Side-chain requirements of a minibinder against a LysR-family regulator

A surface that mixes aromatic and aliphatic groups with charges and exposed backbone is a demanding partner, because a binder must cover the nonpolar parts without leaving the polar ones unsatisfied. Such a site, built largely from loops and strands, was examined on a LysR-family transcriptional regulator from Pseudomonadota. All structures and outcomes came from computational prediction, and real binding may differ.

Target sequence: MKPSLAELQTFVSIVRTGSFRAASVELEVSPPAVSLSLKQLEDRLGLKLINRSTRSMSLTEAGARLYEDLSPALSNIDHAVNNLAELRDRPAGTLRIAASRLAARLYMASLVHGFVRRYPEMKVELWADDNLTDLSEDNFDAGVRLGAIVDDRMVAIPVGPKARFVVVATPAYWHDHPVPSHPRDLLAHECVEFRFPTSRRPYQWMFRRGDEDISIEVNGSTIVNDMEVAAELVRNGLGVGYLLYDQVAEEIESGRLVMALESWLPPRAGHYLYYPSNRLVSRGFQAFKDFVREAAVE

Starting 76-residue binder: DRILEALERFVNFGIPLVDAEELKGKSDEEARKLVLKNFIEALSYYGEPIMSQKRLIERYKNSEIVKEVVEKARSQ

Co-folded model of the target and the binder:
Amino acid sequence: MKPSLAELQTFVSIVRTGSFRAASVELEVSPPAVSLSLKQLEDRLGLKLINRSTRSMSLTEAGARLYEDLSPALSNIDHAVNNLAELRDRPAGTLRIAASRLAARLYMASLVHGFVRRYPEMKVELWADDNLTDLSEDNFDAGVRLGAIVDDRMVAIPVGPKARFVVVATPAYWHDHPVPSHPRDLLAHECVEFRFPTSRRPYQWMFRRGDEDISIEVNGSTIVNDMEVAAELVRNGLGVGYLLYDQVAEEIESGRLVMALESWLPPRAGHYLYYPSNRLVSRGFQAFKDFVREAAVE
Amino acid sequence: DRILEALERFVNFGIPLVDAEELKGKSDEEARKLVLKNFIEALSYYGEPIMSQKRLIERYKNSEIVKEVVEKARSQ
Repeated sequence: MKPSLAELQTFVSIVRTGSFRAASVELEVSPPAVSLSLKQLEDRLGLKLINRSTRSMSLTEAGARLYEDLSPALSNIDHAVNNLAELRDRPAGTLRIAASRLAARLYMASLVHGFVRRYPEMKVELWADDNLTDLSEDNFDAGVRLGAIVDDRMVAIPVGPKARFVVVATPAYWHDHPVPSHPRDLLAHECVEFRFPTSRRPYQWMFRRGDEDISIEVNGSTIVNDMEVAAELVRNGLGVGYLLYDQVAEEIESGRLVMALESWLPPRAGHYLYYPSNRLVSRGFQAFKDFVREAAVE
Repeated sequence: DRILEALERFVNFGIPLVDAEELKGKSDEEARKLVLKNFIEALSYYGEPIMSQKRLIERYKNSEIVKEVVEKARSQ
């Protein structure tokens, strides 16, 4: 019998935006749902509020009076709720973070664990995907990937250490095959080949010493599209891998995997959290940014 | 320009970004976008500086080096 708040909000949205389609977008409902809601409101009141023609819409006298009184009332409701947010000490809500699969496992899982322990009212969606192309179309607050973003409309904050790539194999593999002294020696080795998931192009093993940059297209009996699968095959003794140190740190430190070509693998730019510089940030995202910066310092 | 420098390194190393079969039936604009799409994927794994995929494609799709990559792939 009484109008619902949702029906009143629908009416105000139609008037403010000037169209049923625009109101449907604002309210995140279908255009038929907007029309039905208005009709239900008019039926409850026993009055037409909006006149429609094939080319225009206009307010009736009743509609104009209702809008004049209702618009500031709904604004006051919003202000009352929003003003309470200033009293909160604690960030709350959901953050949506997209990360490359390696970054998600190696660095973000630990960060997120620490973050939600410190901010127990926060939820974090961590989406592991190597195709991180447009944060806004997928409604992500931030992304994480290897390498710094040079787009002047993006902010980039370091996550984790500089990237340390390693060439590794089991001791048994090295016993049976001479340890390479130069990147080109890898052409004579059984290597676990990685191919990019989308393009299917072979990953080139990159080496740098001084001013020398060398790219090697390796050979082997196994091709994978996932760096974690590559690491597992290397752990099992299938051949030589080109991996991030942090994937196999325990095996290297225990001697179950042995590095080669270390002088050709200086540290490189690591992973970064990136987000648009012009975006209004929530208190939750601000807390996350500060947490990430705190973890990276010293 | 660090993006152009990275593209030049890929070309100089002989790193293939496309081949003739992939380009079969594609317009020149489609071919150039594919080159950049594959380049962007590779950059994400090599840790080179990048910008958003959409901006990178729009900024560099008409660069001479991308046109040359397409031309060379089609001549194979």

At the outset, the binder's second helix lay against the target's Phe194, Phe196 and Tyr203, and the following loop paired with the backbone of target Ala148 and Val150. Each mutant was compared with the parent sequence, the best design up to that point. Mutations always refer to the binder, and the residues they contact belong to the target.

The first mutant combined F13R, I15H and Y45I. Phe13, in the first helix, had rested on Met206, Asp213 and Ser215, and loop residue Ile15 on Gln204, while Tyr45, in the second helix, met Asp130, Phe194, Phe196, Pro197 and Tyr203. The mutant was inferior by the score and could not be docked reliably. Removing a ring from this aromatic cluster was a plausible cause, although the mutations were not separated.

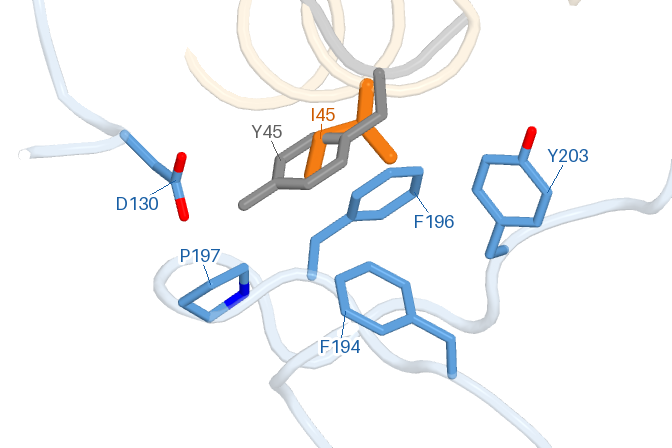
Y45I, laid onto the parent's pose, is shown with Asp130, Phe194, Phe196, Pro197 and Tyr203, with the old side chain gray, the new one orange and target residues blue. Throughout, dashed lines are the polar contacts of just the one model drawn; some don't hold up in repeat predictions, and the text doesn't count them.

I15Y, V18W and G47V enlarged three loop residues. Ile15 had contacted Gln204, Val18 had grazed Arg201, and Gly47 had brushed Leu146 and Gly147. Binding was predicted to weaken greatly, and the model found no convincing placement. The added bulk may not have fitted at one or more positions.

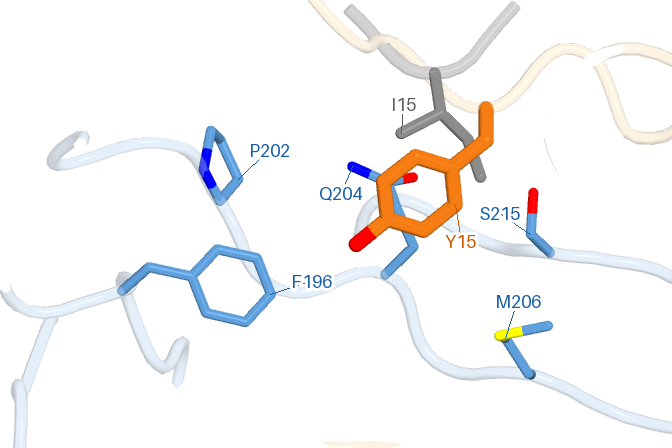
I15Y is shown with target Phe196, Pro202, Gln204, Met206 and Ser215.

I50S altered a loop residue that lay against Arg145 and Ile149 and formed backbone hydrogen bonds with Ala148 and Val150. It was predicted to strengthen binding greatly and was carried forward. Serine kept the hydrogen bonds but gave up the packing, while binder Arg2 and Ile3 reached Val150 and binder Phe13 reached Ile214. The smaller side chain probably let the binder settle more closely.

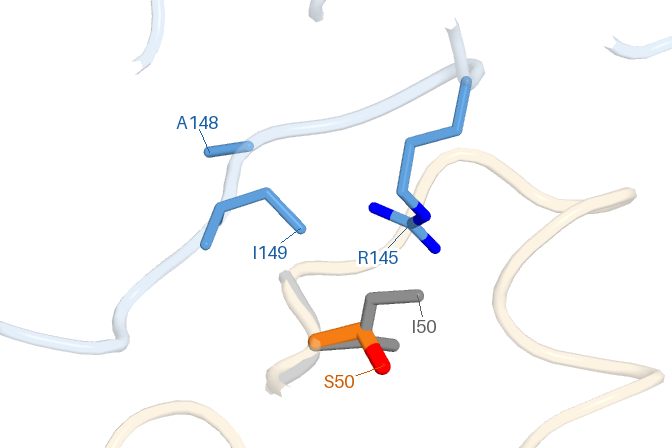
I50S is shown with target Arg145, Ala148 and Ile149.

F13V, Q53P and K54F came next. Phe13 had covered Met206 and Asp213 through Ser215, whereas Gln53 and Lys54, in the third helix, only skimmed Thr133 and Asp134, respectively. This mutant was superior by the score and became the parent sequence. Val13 lost Ile214 but gained a backbone hydrogen bond to Ser215, Pro53 made little contact, and Phe54 lay on target Leu59, Ala64, Tyr67 and Glu68. Binder Arg9 also reached Asp213, and Pro16 engaged Arg201. Either the new nonpolar contact or the adjusted first helix could have helped.

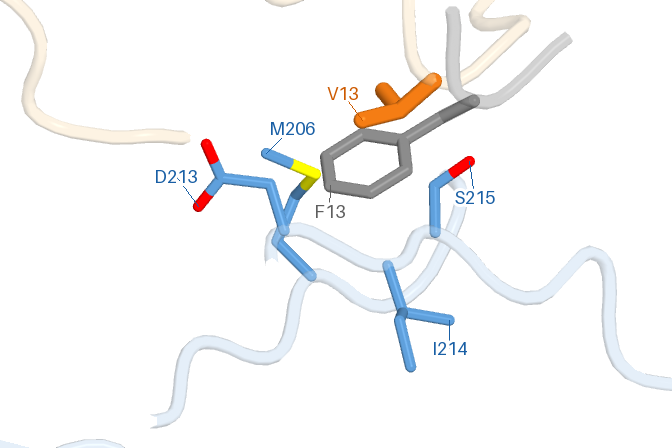
F13V is shown with target Met206, Asp213, Ile214 and Ser215.

E41R, Y46D and E48D affected the second helix and the following loop. Glu41 had hydrogen-bonded to the side chains and backbone of Thr198 and Ser199. Tyr46 had nestled among Phe196, Tyr203, Gln204 and Met206, with hydrogen bonds to Gln204 and Arg268, and the Glu48 backbone bonded to Arg145. The mutations were predicted to destabilize the complex severely, leaving no dependable pose. Arginine cannot accept hydrogen bonds as glutamate does, and aspartate cannot replace a ring's packing, so several causes were possible.

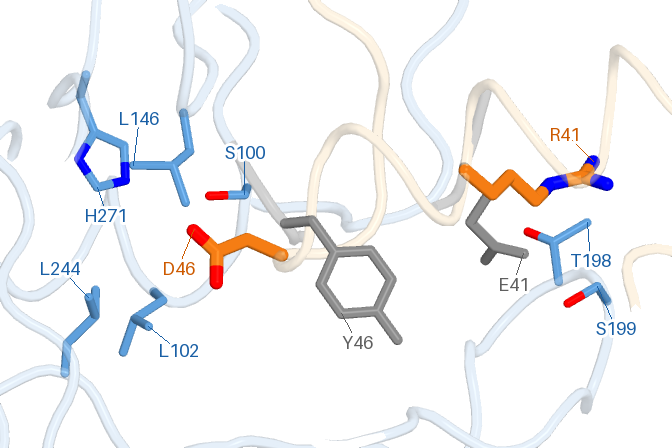
Y46D and E41R, laid onto the parent's pose, are shown with target residues including Leu146, Thr198, Ser199 and Leu244.

In the mutant carrying V13T, E48K and E58S, Val13 had contacted Met206, Asp213 and Ser215, Glu48 had its backbone bond to Arg145, and Glu58, in the third helix, grazed target Ala64. This design was predicted to bind more weakly. Thr13 retained only a faint contact with Ser215, and binder Tyr46 ceased to rest on Gln204, although binder Arg9 formed a salt bridge with Asp213. Lys48 and Ser58 behaved like their predecessors, so the lost packing was one likely explanation.

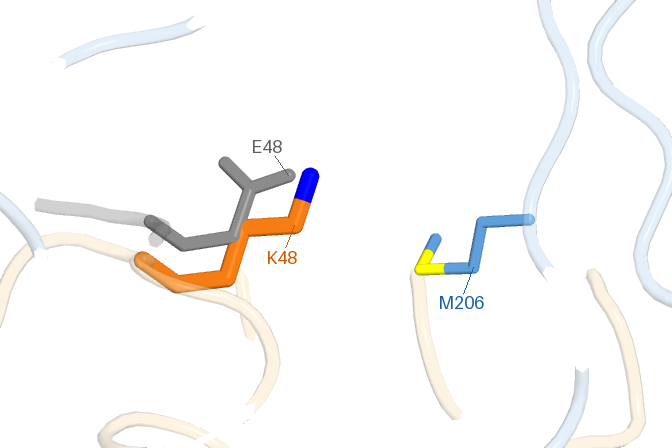
E48K is shown with target Met206.

R2F, S52N and F54W replaced an arginine resting on Val150, a loop serine whose backbone bonded to Asp151, and the phenylalanine on the target's helical patch. The score was essentially unchanged, and the parent sequence was kept. Phe2 still met Val150, Asn52 lost the hydrogen bond, and Trp54 covered only Leu59 and Ala64. Larger rings apparently offered no net advantage here.

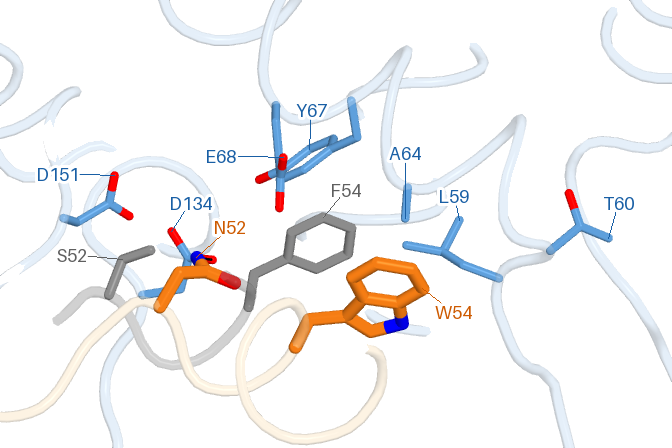
F54W and S52N are shown with target residues including Leu59, Ala64, Tyr67, Glu68 and Asp151.

R9K, Y46E and M51F were then combined. Arg9, in the first helix, had touched Asp213 near the like-charged Arg208, Tyr46 occupied its site beside Phe196 and Tyr203, and loop residue Met51 lay on Asp151. The mutant was far inferior by the score. The binder shifted, Lys9 lost Asp213, Phe51 moved to Met154 and Tyr274, and binder Val13 left Met206 and Ser215. Glu46 formed a salt bridge with Arg268 and a hydrogen bond with Tyr203, but these seemingly could not repay the lost packing.

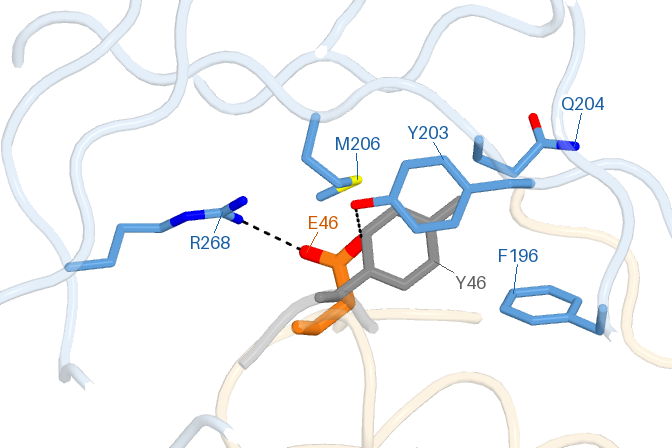
Y46E is shown with target Phe196, Tyr203, Gln204, Met206 and Arg268.

Y46Q changed the same tyrosine alone, with its contacts to Phe196, Tyr203, Gln204, Met206 and Arg268. Predicted binding was about the same, and tyrosine was retained. Glutamine still lay against Tyr203 and Met206, preserved the hydrogen bonds and added another to Arg268. A ring was therefore dispensable, perhaps because a neutral amide could offset reduced packing with polar contacts.

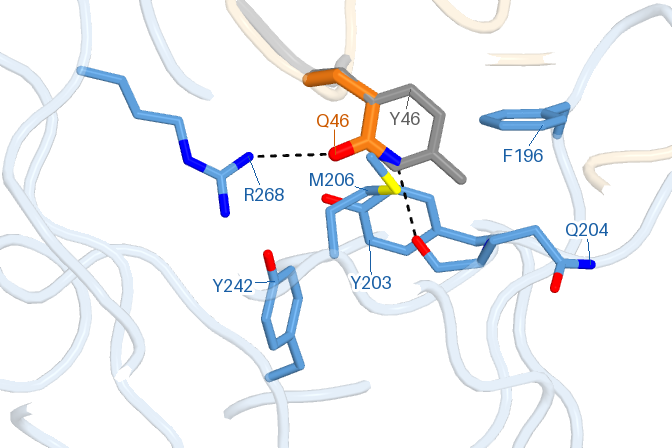
Y46Q is shown with target Phe196, Tyr203, Gln204, Met206, Tyr242 and Arg268.

R2A, I15Y and E22R altered Arg2 on Val150, Ile15 on Gln204, Met206 and Ser215, and loop residue Glu22, which formed a salt bridge with Arg201. The mutant was neither superior nor inferior by the score and was not adopted. Ala2 scarcely reached Val150, Tyr15 kept Gln204 and Met206, and Arg22 had no persistent partner. The salt bridge thus appeared expendable, and the tolerance of Tyr15 cast suspicion on V18W or G47V in the earlier mutant.

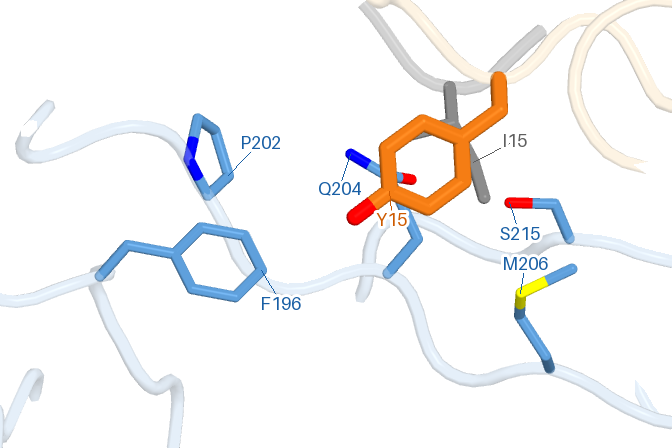
I15Y is shown with target Phe196, Pro202, Gln204, Met206 and Ser215.

G47L placed a side chain on the loop glycine that lightly touched Leu146 and Gly147. It was predicted to weaken binding drastically, and no trustworthy complex emerged. As with the valine mutant, there may have been no room, or the turn may have needed backbone angles that glycine adopts most easily.

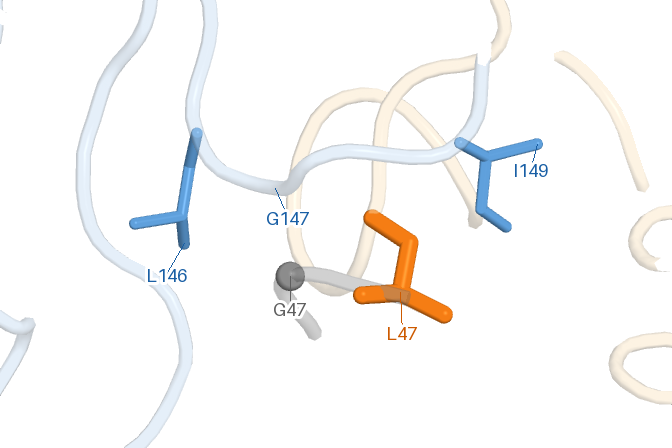
G47L is shown with target Leu146, Gly147 and Ile149.

D19P, E41D and Y46L replaced a loop aspartate paired with Arg201, the glutamate bonded to Thr198 and Ser199, and the tyrosine beside Phe196 and Tyr203. The complex was predicted to be much less stable, and its arrangement was uncertain. Proline removed a charge, aspartate shortened the reach at position 41, and leucine lacked a polar tip; any of these could have contributed.

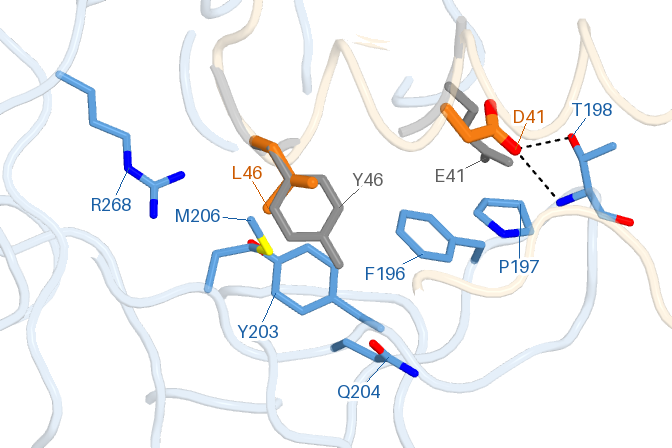
Y46L and E41D are shown with target residues including Phe196, Thr198, Tyr203, Gln204 and Arg268.

L43M changed a second-helix residue whose backbone bonded to Arg145. It left the score practically where it was, and leucine stayed. Methionine only brushed Arg145 and Leu146, suggesting that this similarly nonpolar side chain added little to the interface.

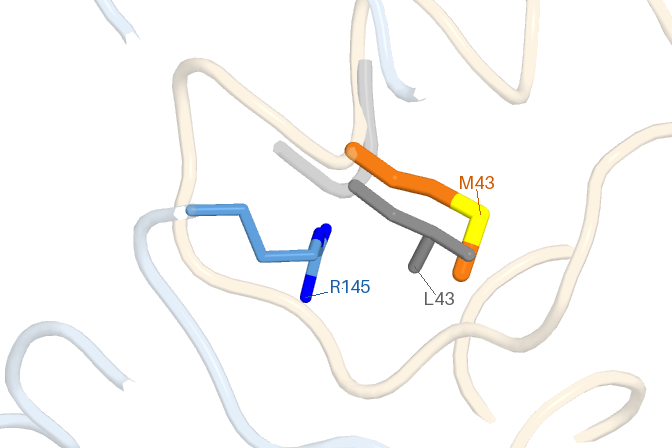
L43M is shown with target Arg145.

R2P, E48M and R55H followed. Arg2 had rested on Val150, and Glu48 had bonded to Arg145 through its backbone. Arg55, in the third helix, had formed salt bridges with target Glu68, Asp151 and Asp152 while lying near the positive Arg153. This mutant was predicted to bind more tightly and became the parent sequence. Pro2 kept Val150, Met48 added packing on Met206, His55 lay against and hydrogen-bonded to Glu68, and binder Arg9 formed a salt bridge with Asp213. New nonpolar contact and relief of repulsion may have outweighed the lost salt bridges.

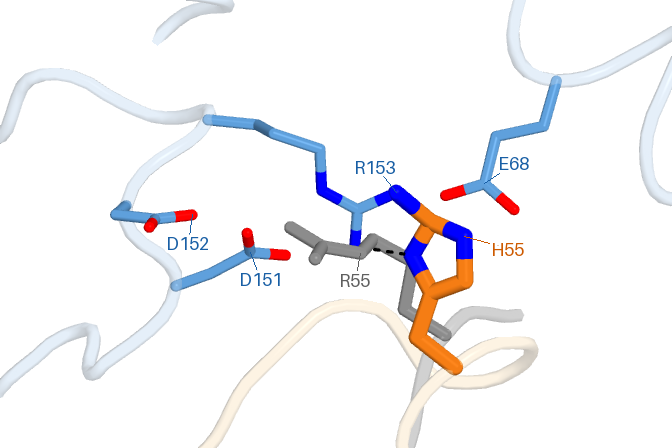
R55H is shown with target Glu68, Asp151, Asp152 and Arg153.

L43E, Y46W and E58K involved a leucine grazing Arg145 and Leu146, the tyrosine among Phe196, Tyr203, Gln204 and Met206, and a glutamate with no lasting target contact. By the score, the mutant was markedly inferior. Yet Trp46 kept the tyrosine's contacts and added a hydrogen bond to Tyr203, Glu43 still grazed Arg145, and Lys58 stayed clear. Binder Asn38 left Ser199, but the contacts did not explain so large a decline.

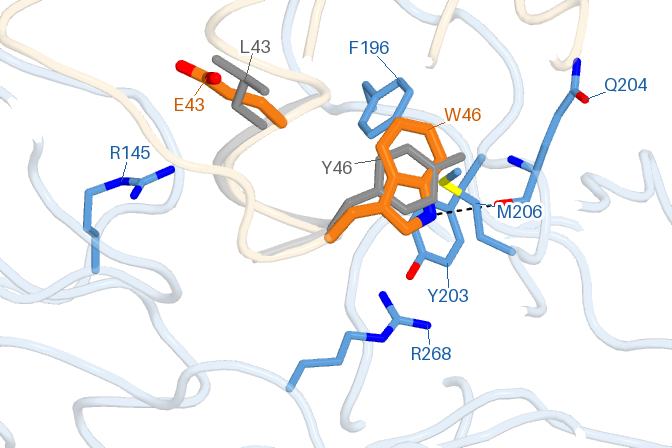
Y46W and L43E are shown with target Arg145, Phe196, Tyr203, Gln204, Met206 and Arg268.

M48D replaced the methionine that lay on Met206 and bonded to Arg145 through its backbone. It was predicted to destabilize the complex strongly. Asp48 lost both interactions and met Ile149 instead, while the binder shifted and its Pro2 and Ile3 left Val150. Since glutamate had been accommodated here, charge alone was an unlikely cause; the short carboxylate side chain may have disturbed the loop.

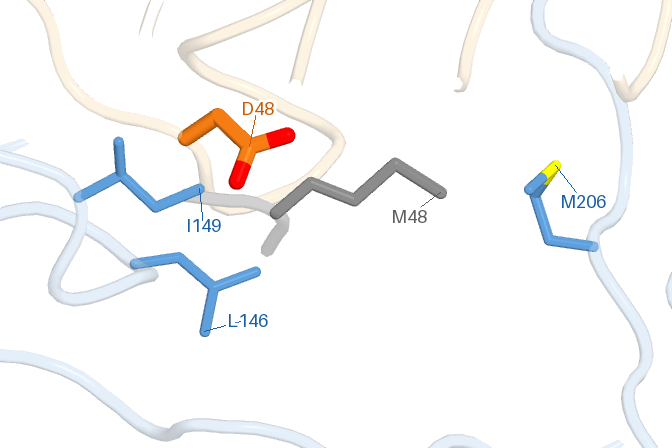
M48D is shown with target Leu146, Ile149 and Met206.

The best design carried R2P, F13V, E48M, I50S, Q53P, K54F and R55H. It was far superior to the start by the score, and its interface was predicted with confidence.

Final binder: DPILEALERFVNVGIPLVDAEELKGKSDEEARKLVLKNFIEALSYYGMPSMSPFHLIERYKNSEIVKEVVEKARSQ

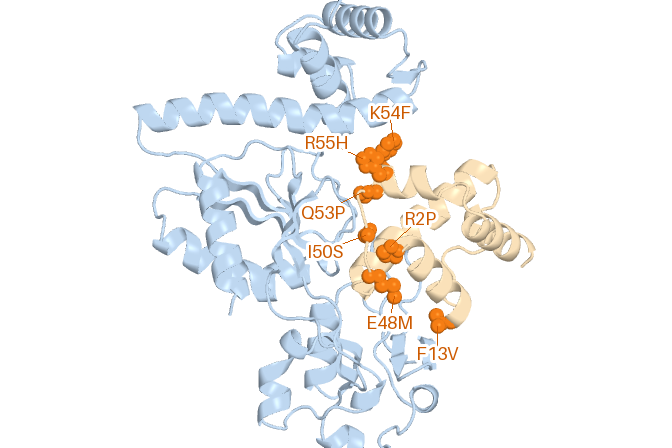
The final complex is shown with the target pale blue, the binder pale orange and side chains that differ from the start as orange spheres.

The predictions favored an interface centered on the binder's second helix and the loop after it. The clearest preferences, established by single mutations, were for glycine at 47, a small serine at 50 with its backbone paired to target Ala148 and Val150, and methionine rather than aspartate at 48 beside target Met206. Position 46 accepted tyrosine or glutamine, which both packed and hydrogen-bonded. Evidence from combined mutations supported keeping Tyr45 on the target's aromatic cluster and Glu41 at target Thr198 and Ser199. At the edges it favored Val13 near target Ser215, and Phe54 and His55 on the target helix bearing Ala64 and Glu68, while positions 2 and 22 appeared permissive. The features to avoid were bulk at 47 or 50, aspartate at 48 and, less certainly, an acidic residue, leucine or tryptophan at 46. Additional salt bridges did not reliably improve predicted binding when packing was lost.